Biochemist: The target is a phosphopantetheine-binding protein from Actinomycetes, or possibly one domain of it.

Target: MAQNTEIGENTTSSTSSPDIGARVRDVVGSLVPGGRREVETGDQLTDLGFDSLGTLELAMALETEFDLGEVPEGQAVEMATVGDIEKLVSSLIGPTAAPGPQ

Starting 88-residue minibinder: SEVLLLRKEIEDLLRMVERLKKFFRKRYPEFSDDEFFDKLLKKIRRKMKSSSTAEELRKVKEEAKEELLERVKKMLKRIRERRRRRSQ

Structure prediction before any mutation:
């Protein structure tokens, strides 16, 4: 017998935010060359069609989406996968907290 | 077939130029450079119109991408430098 158990326990967080990773994947997918696509954490940016210019546009879009203070332009060249972007954004927002949209 | 693909890729590039113009106007209005973006759009359209071979179209695409990349990098570098000065 399989049961879904949903326990609505409120913790210390007064408002929950969407998954940062999901938001990152949405931004990446919206800028895939050739048209919007679903992307996954393991996808390589070059396989999706991003070149240096597309990666810079992506960084600017992420800065806007998450209201980041600065886009690390030098690190954009080292981002190989969507997961690398997710880690970068998470580190810029806050590694010890779940800040959510501000 | 290759000619048609390259024309599509150049149209996608024109759309990217428009998006970048809008990003700078919205996010960094002090550094926005509408004259550069408008001149680049006009140049790409003119060169695409006067090109008929895949080799010519490839040159149009690659030269425009390089020009755009160089300029955007310079704009972002100046924005970063402005932020560092204010932090000191």
């Amino acid at each position: 017998m399989a049961q879904n158990t949903e326990i609505g326990e409120n913790t210390t967080s007064s408002t929950s935010s969407p998954d940062i990773g999901a938001r990152v994947r949405d931004v990446v997918g919206s800028l895939v060359p050739g048209g919007r696509r679903e992307v996954e954490t393991g996808d390589q940016l070059t396989d999706l069609g991003f070149d240096s210019l597309g990666t810079l546009e992506l960084a600017m879009a992420l800065e806007t989406e998450f209201d980041l203070g600065e886009v690390p332009e030098g690190q954009a060249v080292e981002m190989a996968t969507v997961g690398d972007i997710e880690k970068l954004v998470s580190s810029l927002i806050g590694p010890t907290a779940a800040p959510g949209p501000q | 077939s290759e000619v048609l693909l390259l024309r599509k890729e150049i149209e996608d590039l024109l759309r990217m130029v428009e998006r970048l113009k809008k990003f700078f106007r919205k996010r960094y209005p002090e550094f926005s450079d509408d004259e550069f973006f408008d001149k680049l759009l006009k140049k790409i359209r003119r060169k695409m119109k006067s090109s008929s071979t895949a080799e010519e179209l490839r040159k149009v695409k690659e030269e425009a991408k390089e020009e755009l990349l160089e300029r955007v990098k310079k704009m972002l570098k100046r924005i970063r430098e402005r932020r560092r000065r204010r932090s000191q």

Where is the site?

Structural biologist: On a mostly helical face, where the target's L53, L56 and M60 lie among acidic D51, E57, E63, D67 and E73. The binder meets it mainly with helices 1 and 3. All structures and binding outcomes here are computed predictions, not measurements.

Biochemist: Each step modifies the best binder so far, the incumbent. We begin with R19K+R83L. R19 pairs with target E57, while R83 reaches target E63 and G69. What does this do to binding?

Structural biologist: It is predicted to weaken it. K19 keeps the salt bridge, but L83 only grazes target G69 and E70. Losing arginine's charge and backbone hydrogen bond there may be the cause, though neither swap is isolated.

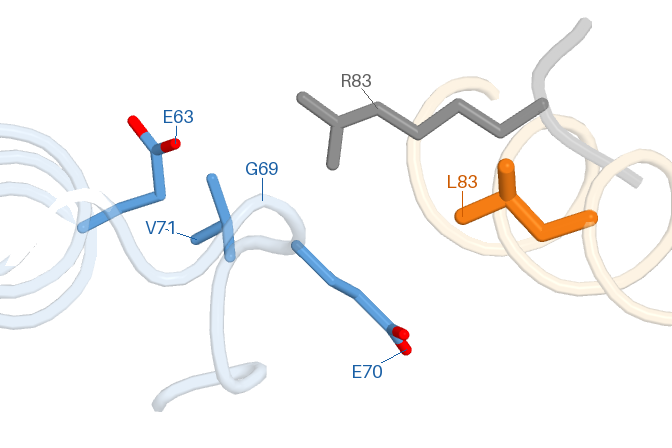
R83L beside target E63, G69, E70 and V71, with the old side chain gray, the new one orange and target residues blue. In every panel, a dashed line is a polar contact in that particular model; the text follows the consensus of the predictions, so the two can differ.

Biochemist: R27, on helix 1, forms salt bridges with target E63 and D67 and hydrogen-bonds to the target's L68 backbone. Would R27S hurt binding?

Structural biologist: Yes, it's predicted to hurt badly, and the binder can't be placed with confidence. Serine is presumably too short, and lacks the charge, to hold that acidic patch.

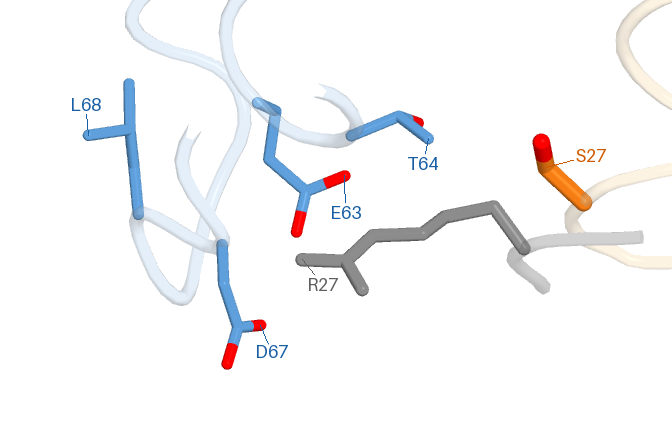
R27S with target E63, T64, D67 and L68.

Biochemist: The binder's loop residue Y28 rests on target E63 and hydrogen-bonds to it. Is the effect of Y28H on affinity positive, negative or null?

Structural biologist: Null, as modelled, so the incumbent stays. H28 merely brushes target E63 and V71, but binder F23 gains contact with E63, perhaps compensating.

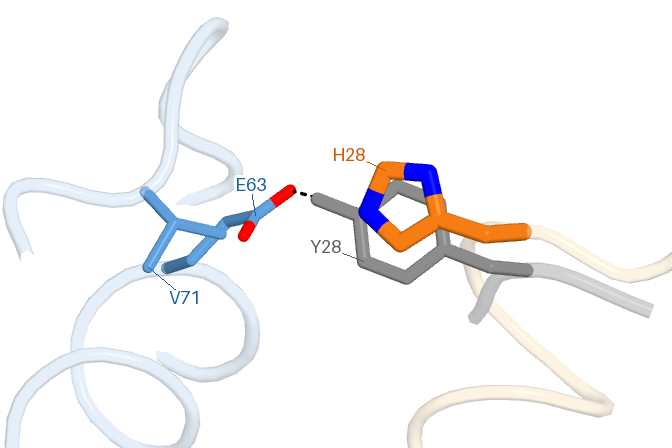
Y28H with target E63 and V71.

Biochemist: On helix 1, R19 pairs with target E57 and F23 lies against target M60. After R19F+F23S, how well does the binder bind?

Structural biologist: Probably far less well, and no reliable pose emerges. A salt bridge and a hydrophobic contact are removed together, so either could be responsible.

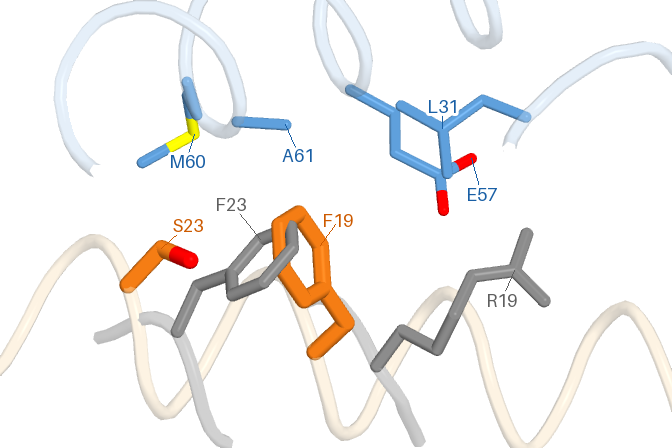
R19F+F23S with target L31, E57, M60 and A61.

Biochemist: Also on helix 1, K8 grazes target G34, and M16 leans on target L53 and E57. Does K8R+M16S improve on the incumbent?

Structural biologist: No, predicted binding is on a par, and we keep the incumbent. R8 makes no lasting contact. S16 hydrogen-bonds to target E57, which may offset the lost packing.

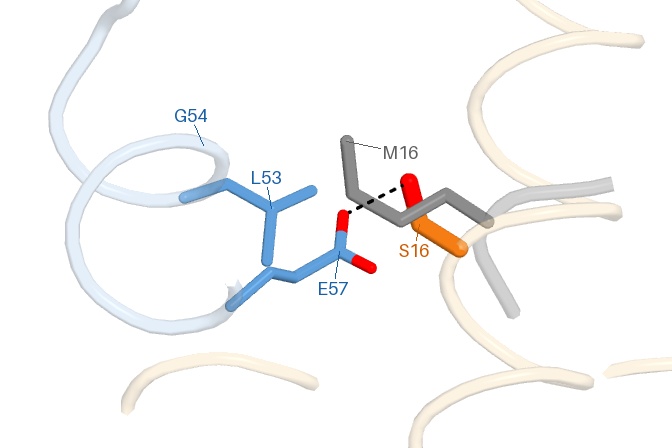
M16S with target L53, G54 and E57.

Biochemist: On helix 3, binder L68 touches target L53, and R83 holds target E63 and G69. What does L68E+R83W do to binding?

Structural biologist: The prediction is much weaker binding, with no trustworthy pose. Putting a carboxylate against leucine and removing a positive charge from an acidic surface are both plausible causes.

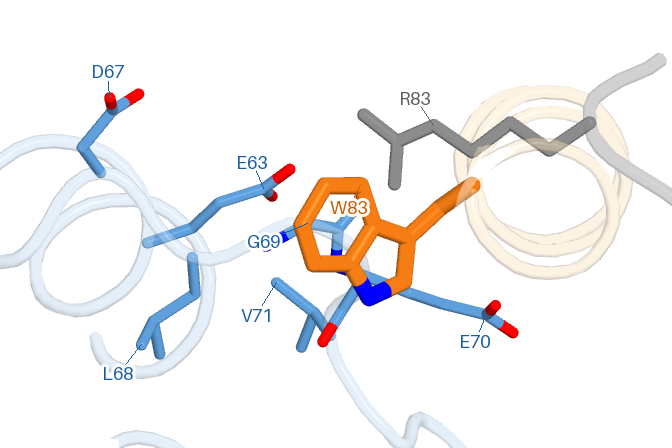
R83W, laid onto the earlier design's pose, with target E63, D67, G69 and E70.

Biochemist: Binder F24 sits against target M60, and R83 still holds target E63 and G69. Would F24Y+R83T hurt?

Structural biologist: Yes, severely, in the prediction. Y24 has no stable contact and T83 hardly reaches target E70. Binder R27 also loses its bridge to target D67, and Y28 its hydrogen bond. Each replacement of R83 has done poorly, which implicates it, but always alongside another swap.

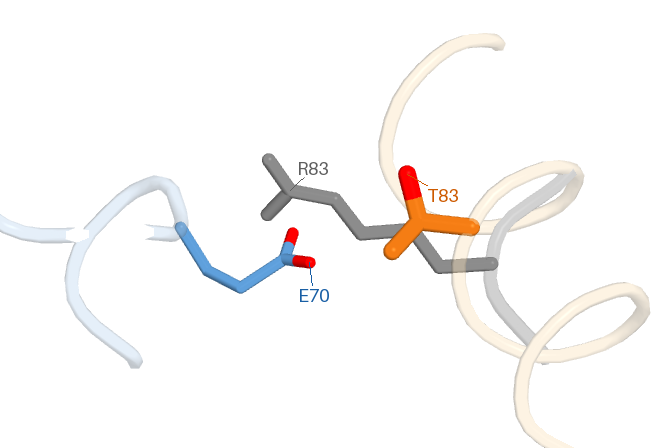
R83T near target E70, with the old binder laid onto the new pose.

Biochemist: L13 on helix 1 skims target L53, and R80 on helix 3 pairs with target E73. Is L13N+R80F positive, negative or null for affinity?

Structural biologist: Negative, as computed. N13 makes no stable contact, F80 lies against target E70, and binder R83 loses its backbone hydrogen bond. An aromatic ring may be a poor substitute for the charge pair.

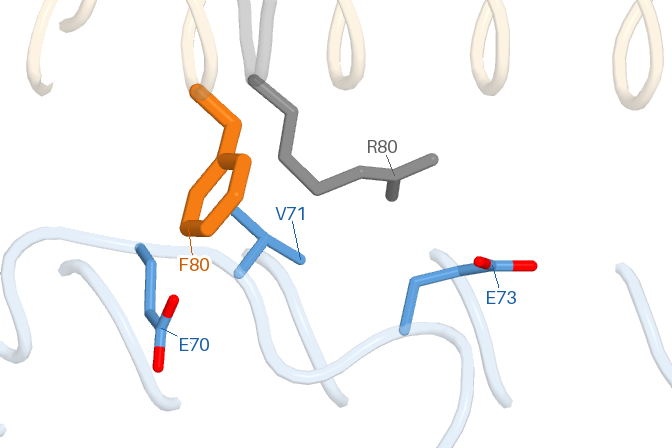
R80F with target E70, V71 and E73.

Biochemist: E2, at the start of helix 1, has no lasting contact with the target. After E2M, how well does the binder bind?

Structural biologist: Probably far better, and this becomes the incumbent. M2 has no lasting contact either, so the interface doesn't explain the gain. Removing a negative charge might help against an acidic target, but that is conjecture.

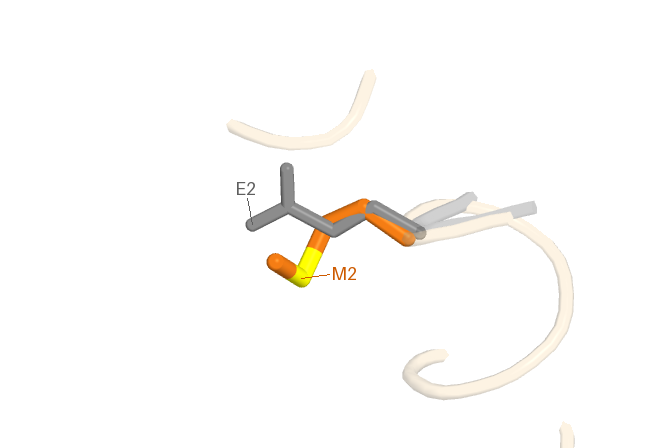
E2M, with no target residue close enough to draw.

Biochemist: L20 on helix 1 touches target E57 and M60, while S87 at the end of helix 3 makes no stable contact. Does L20I+S87A improve on the incumbent?

Structural biologist: Yes, predicted binding improves, and both swaps carry forward. I20 rests on target M60 alone, and A87 stays clear. Binder F23 gains target V71, while Y28 gains packing on target E63 and a hydrogen bond to the G69 backbone. Branched isoleucine may reseat helix 1, though the credit can't be divided.

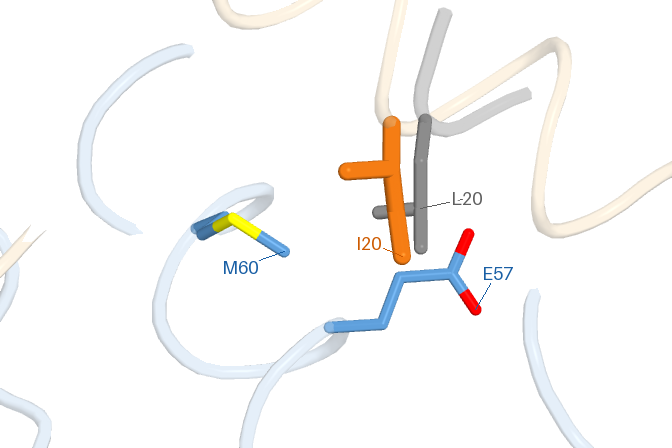
L20I with target E57 and M60.

Biochemist: F23 now covers target M60 and V71. R27 bridges target E63 and D67 and touches T64. What does F23Y+R27K do to binding?

Structural biologist: It is expected to weaken it greatly. Y23 keeps target M60 but trades V71 for a hydrogen bond to E63. K27 reaches target E63 and the L68 backbone, but not D67. The new polar contacts apparently don't repay the losses.

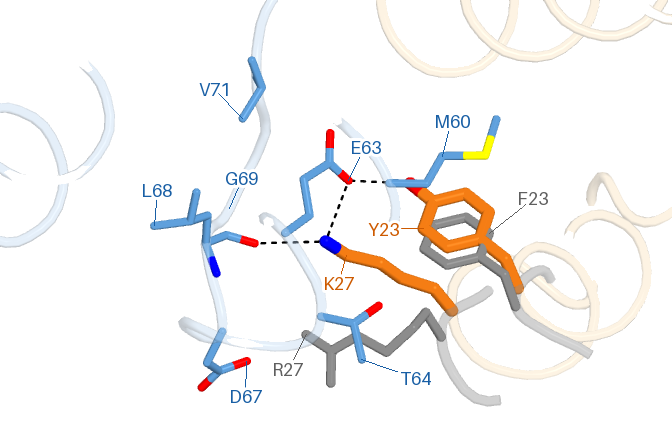
F23Y+R27K with target M60, E63, D67, L68 and V71.

Biochemist: I20 sits on target M60, and binder L68 on target L53. Would I20A+L68M hurt?

Structural biologist: Yes, a large loss is predicted. Both new residues only graze those partners, and binder L76 loses target L56. Alanine is smaller and methionine more flexible, so the hydrophobic fit probably loosens.

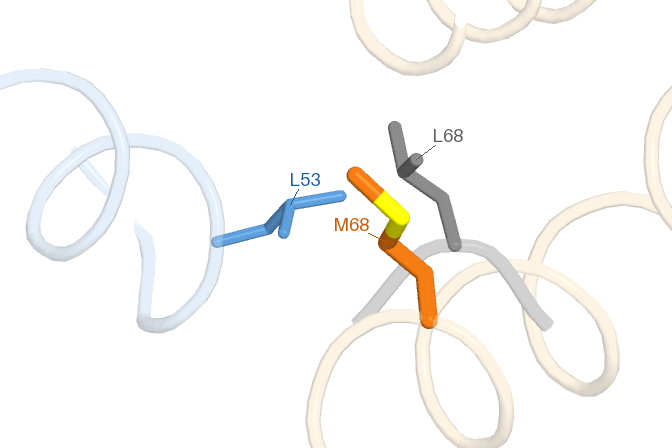
L68M with target L53.

Biochemist: M16 rests on target L53, and R27 engages target E63, T64 and D67. Is M16S+R27K positive, negative or null?

Structural biologist: Strongly negative, as modelled. S16 hydrogen-bonds to target E57, and K27 keeps both salt bridges. However, their packing on target L53 and T64 disappears, and binder Y28 loses its G69 hydrogen bond. Keeping the charge pairs seems insufficient.

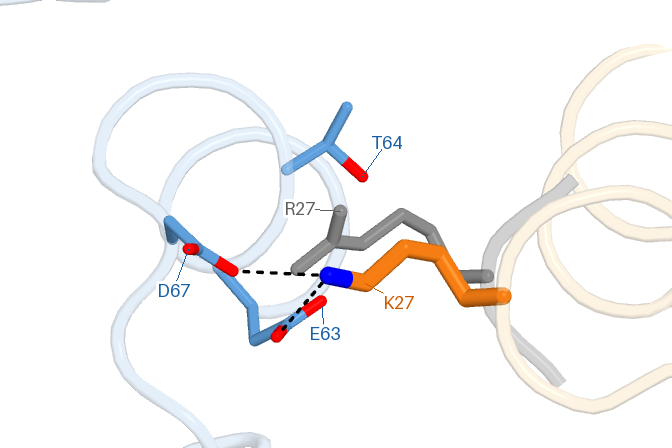
R27K with target E63, T64 and D67.

Biochemist: M48, on helix 2, has no stable contact with the target. After M48K, how well does the binder bind?

Structural biologist: Probably much less well. K48 makes no contact either, yet binder F23 loses target V71, R27 shifts, and Y28 loses the target's G69 backbone. Methionine may support the binder's own helix packing, where a charge would be disruptive.

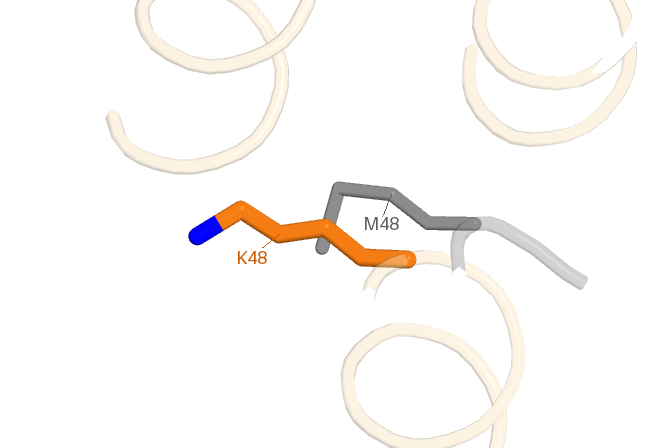
M48K, with no target residue close enough to draw.

Biochemist: D12 on helix 1 brushes target G34, and Y28 holds target E63 and the G69 backbone. Does D12L+Y28T improve on the incumbent?

Structural biologist: No, predicted binding declines sharply. L12 still only brushes G34, while T28 loses hold of the target, probably for lack of reach. Histidine was tolerated there, but before the G69 bond appeared.

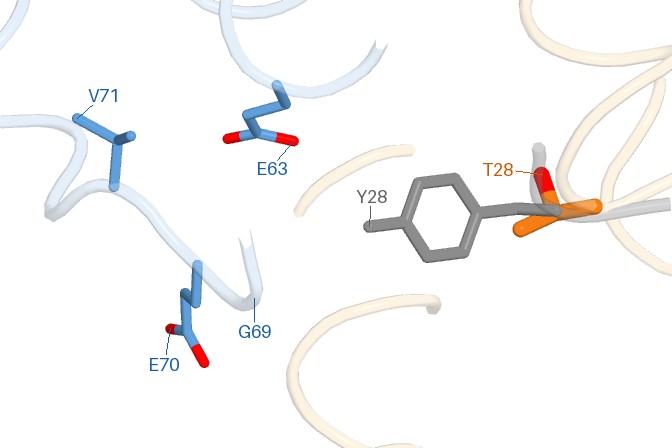
Y28T with target E63, G69, E70 and V71.

Biochemist: L13 skims target L53, and L76 on helix 3 touches target L56, V71 and E73. What does L13M+L76I do to binding?

Structural biologist: It weakens it, by prediction. M13 remains marginal, and I76 retains only target V71. Branching nearer the backbone may keep it from filling leucine's space.

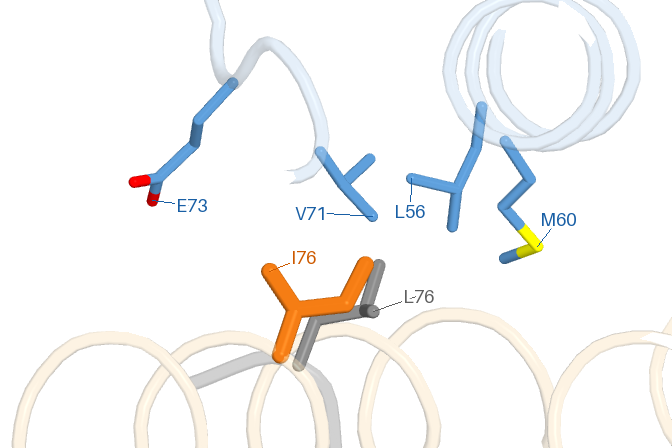
L76I with target L56, M60, V71 and E73.

Biochemist: Y28 bonds to target E63 and G69, and R80 pairs with target E73. Would Y28M+R80Y hurt?

Structural biologist: Yes, it's expected to hurt a great deal. M28 has no hydroxyl and finds no stable contact. Y80 lies against target E70, as phenylalanine did, without the salt bridge. Both lost polar links may contribute.

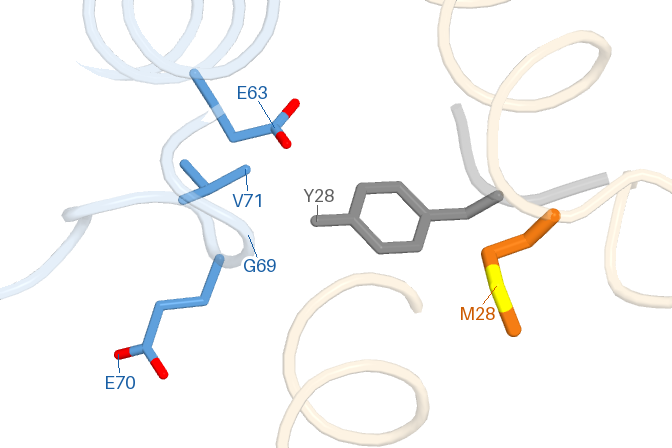
Y28M with target E63, G69, E70 and V71.

Biochemist: R19 pairs with target E57, and V72 on helix 3 touches target L56. Is R19W+V72I positive, negative or null?

Structural biologist: Negative, in the prediction. W19 spreads over target E57, M60 and A61, and I72 touches L56 and M60. The extra packing may not repay the lost salt bridge, or may crowd M60.

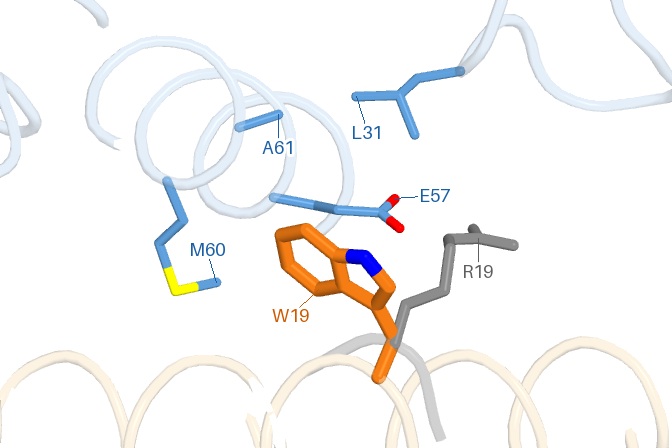
R19W with target L31, E57, M60 and A61.

Biochemist: R27 holds target E63, T64 and D67. After R27K alone, how well does the binder bind?

Structural biologist: Probably less well. K27 keeps only target E63, and binder Y28 loses its G69 bond. Arginine's broad guanidinium group seems better at organizing this patch. The drop is milder than with F23Y or M16S added, so those likely cost something too, although M16S seemed harmless alongside K8R in the starting design.

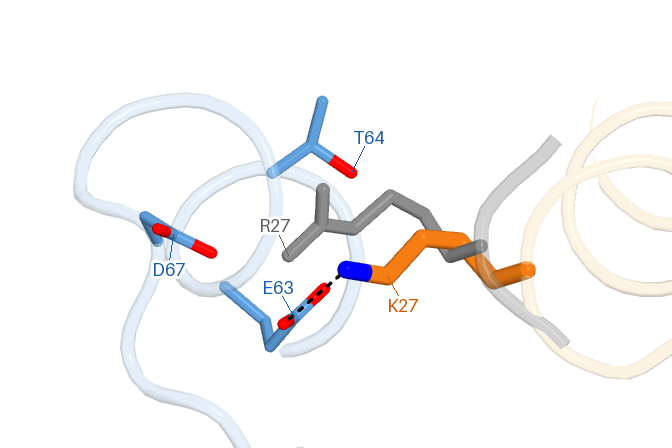
R27K with target E63, T64 and D67.

Biochemist: Which design is best overall?

Structural biologist: The one carrying E2M+L20I+S87A. It is predicted to bind far better than the start, with a confidently modelled interface.

Final sequence: SMVLLLRKEIEDLLRMVERIKKFFRKRYPEFSDDEFFDKLLKKIRRKMKSSSTAEELRKVKEEAKEELLERVKKMLKRIRERRRRRAQ

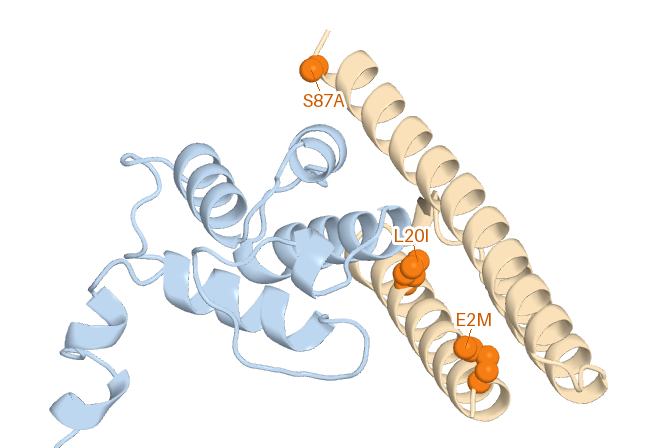
The final complex, with the target pale blue, the binder pale orange and side chains that differ from the start as orange spheres.

Biochemist: What does this target want from a binder?

Structural biologist: The predictions favor close hydrophobic packing surrounded by positive charges. Binder M16, L68 and L69 cover target L53, I20 and F23 cover M60, and V72 and L76 cover L56. Around them, binder R19 pairs with target E57, K65 with D51, R80 with E73, and R83 now with E70. The clearest preference is for arginine at binder position 27, facing target E63 and D67, with Y28 beside it reaching the target's G69 backbone.

The predictions discourage shrinking the hydrophobic residues or replacing the arginines with uncharged side chains, although much of that evidence comes from paired swaps. Away from the interface, they favor methionine over glutamate at binder position 2 and argue against lysine at 48.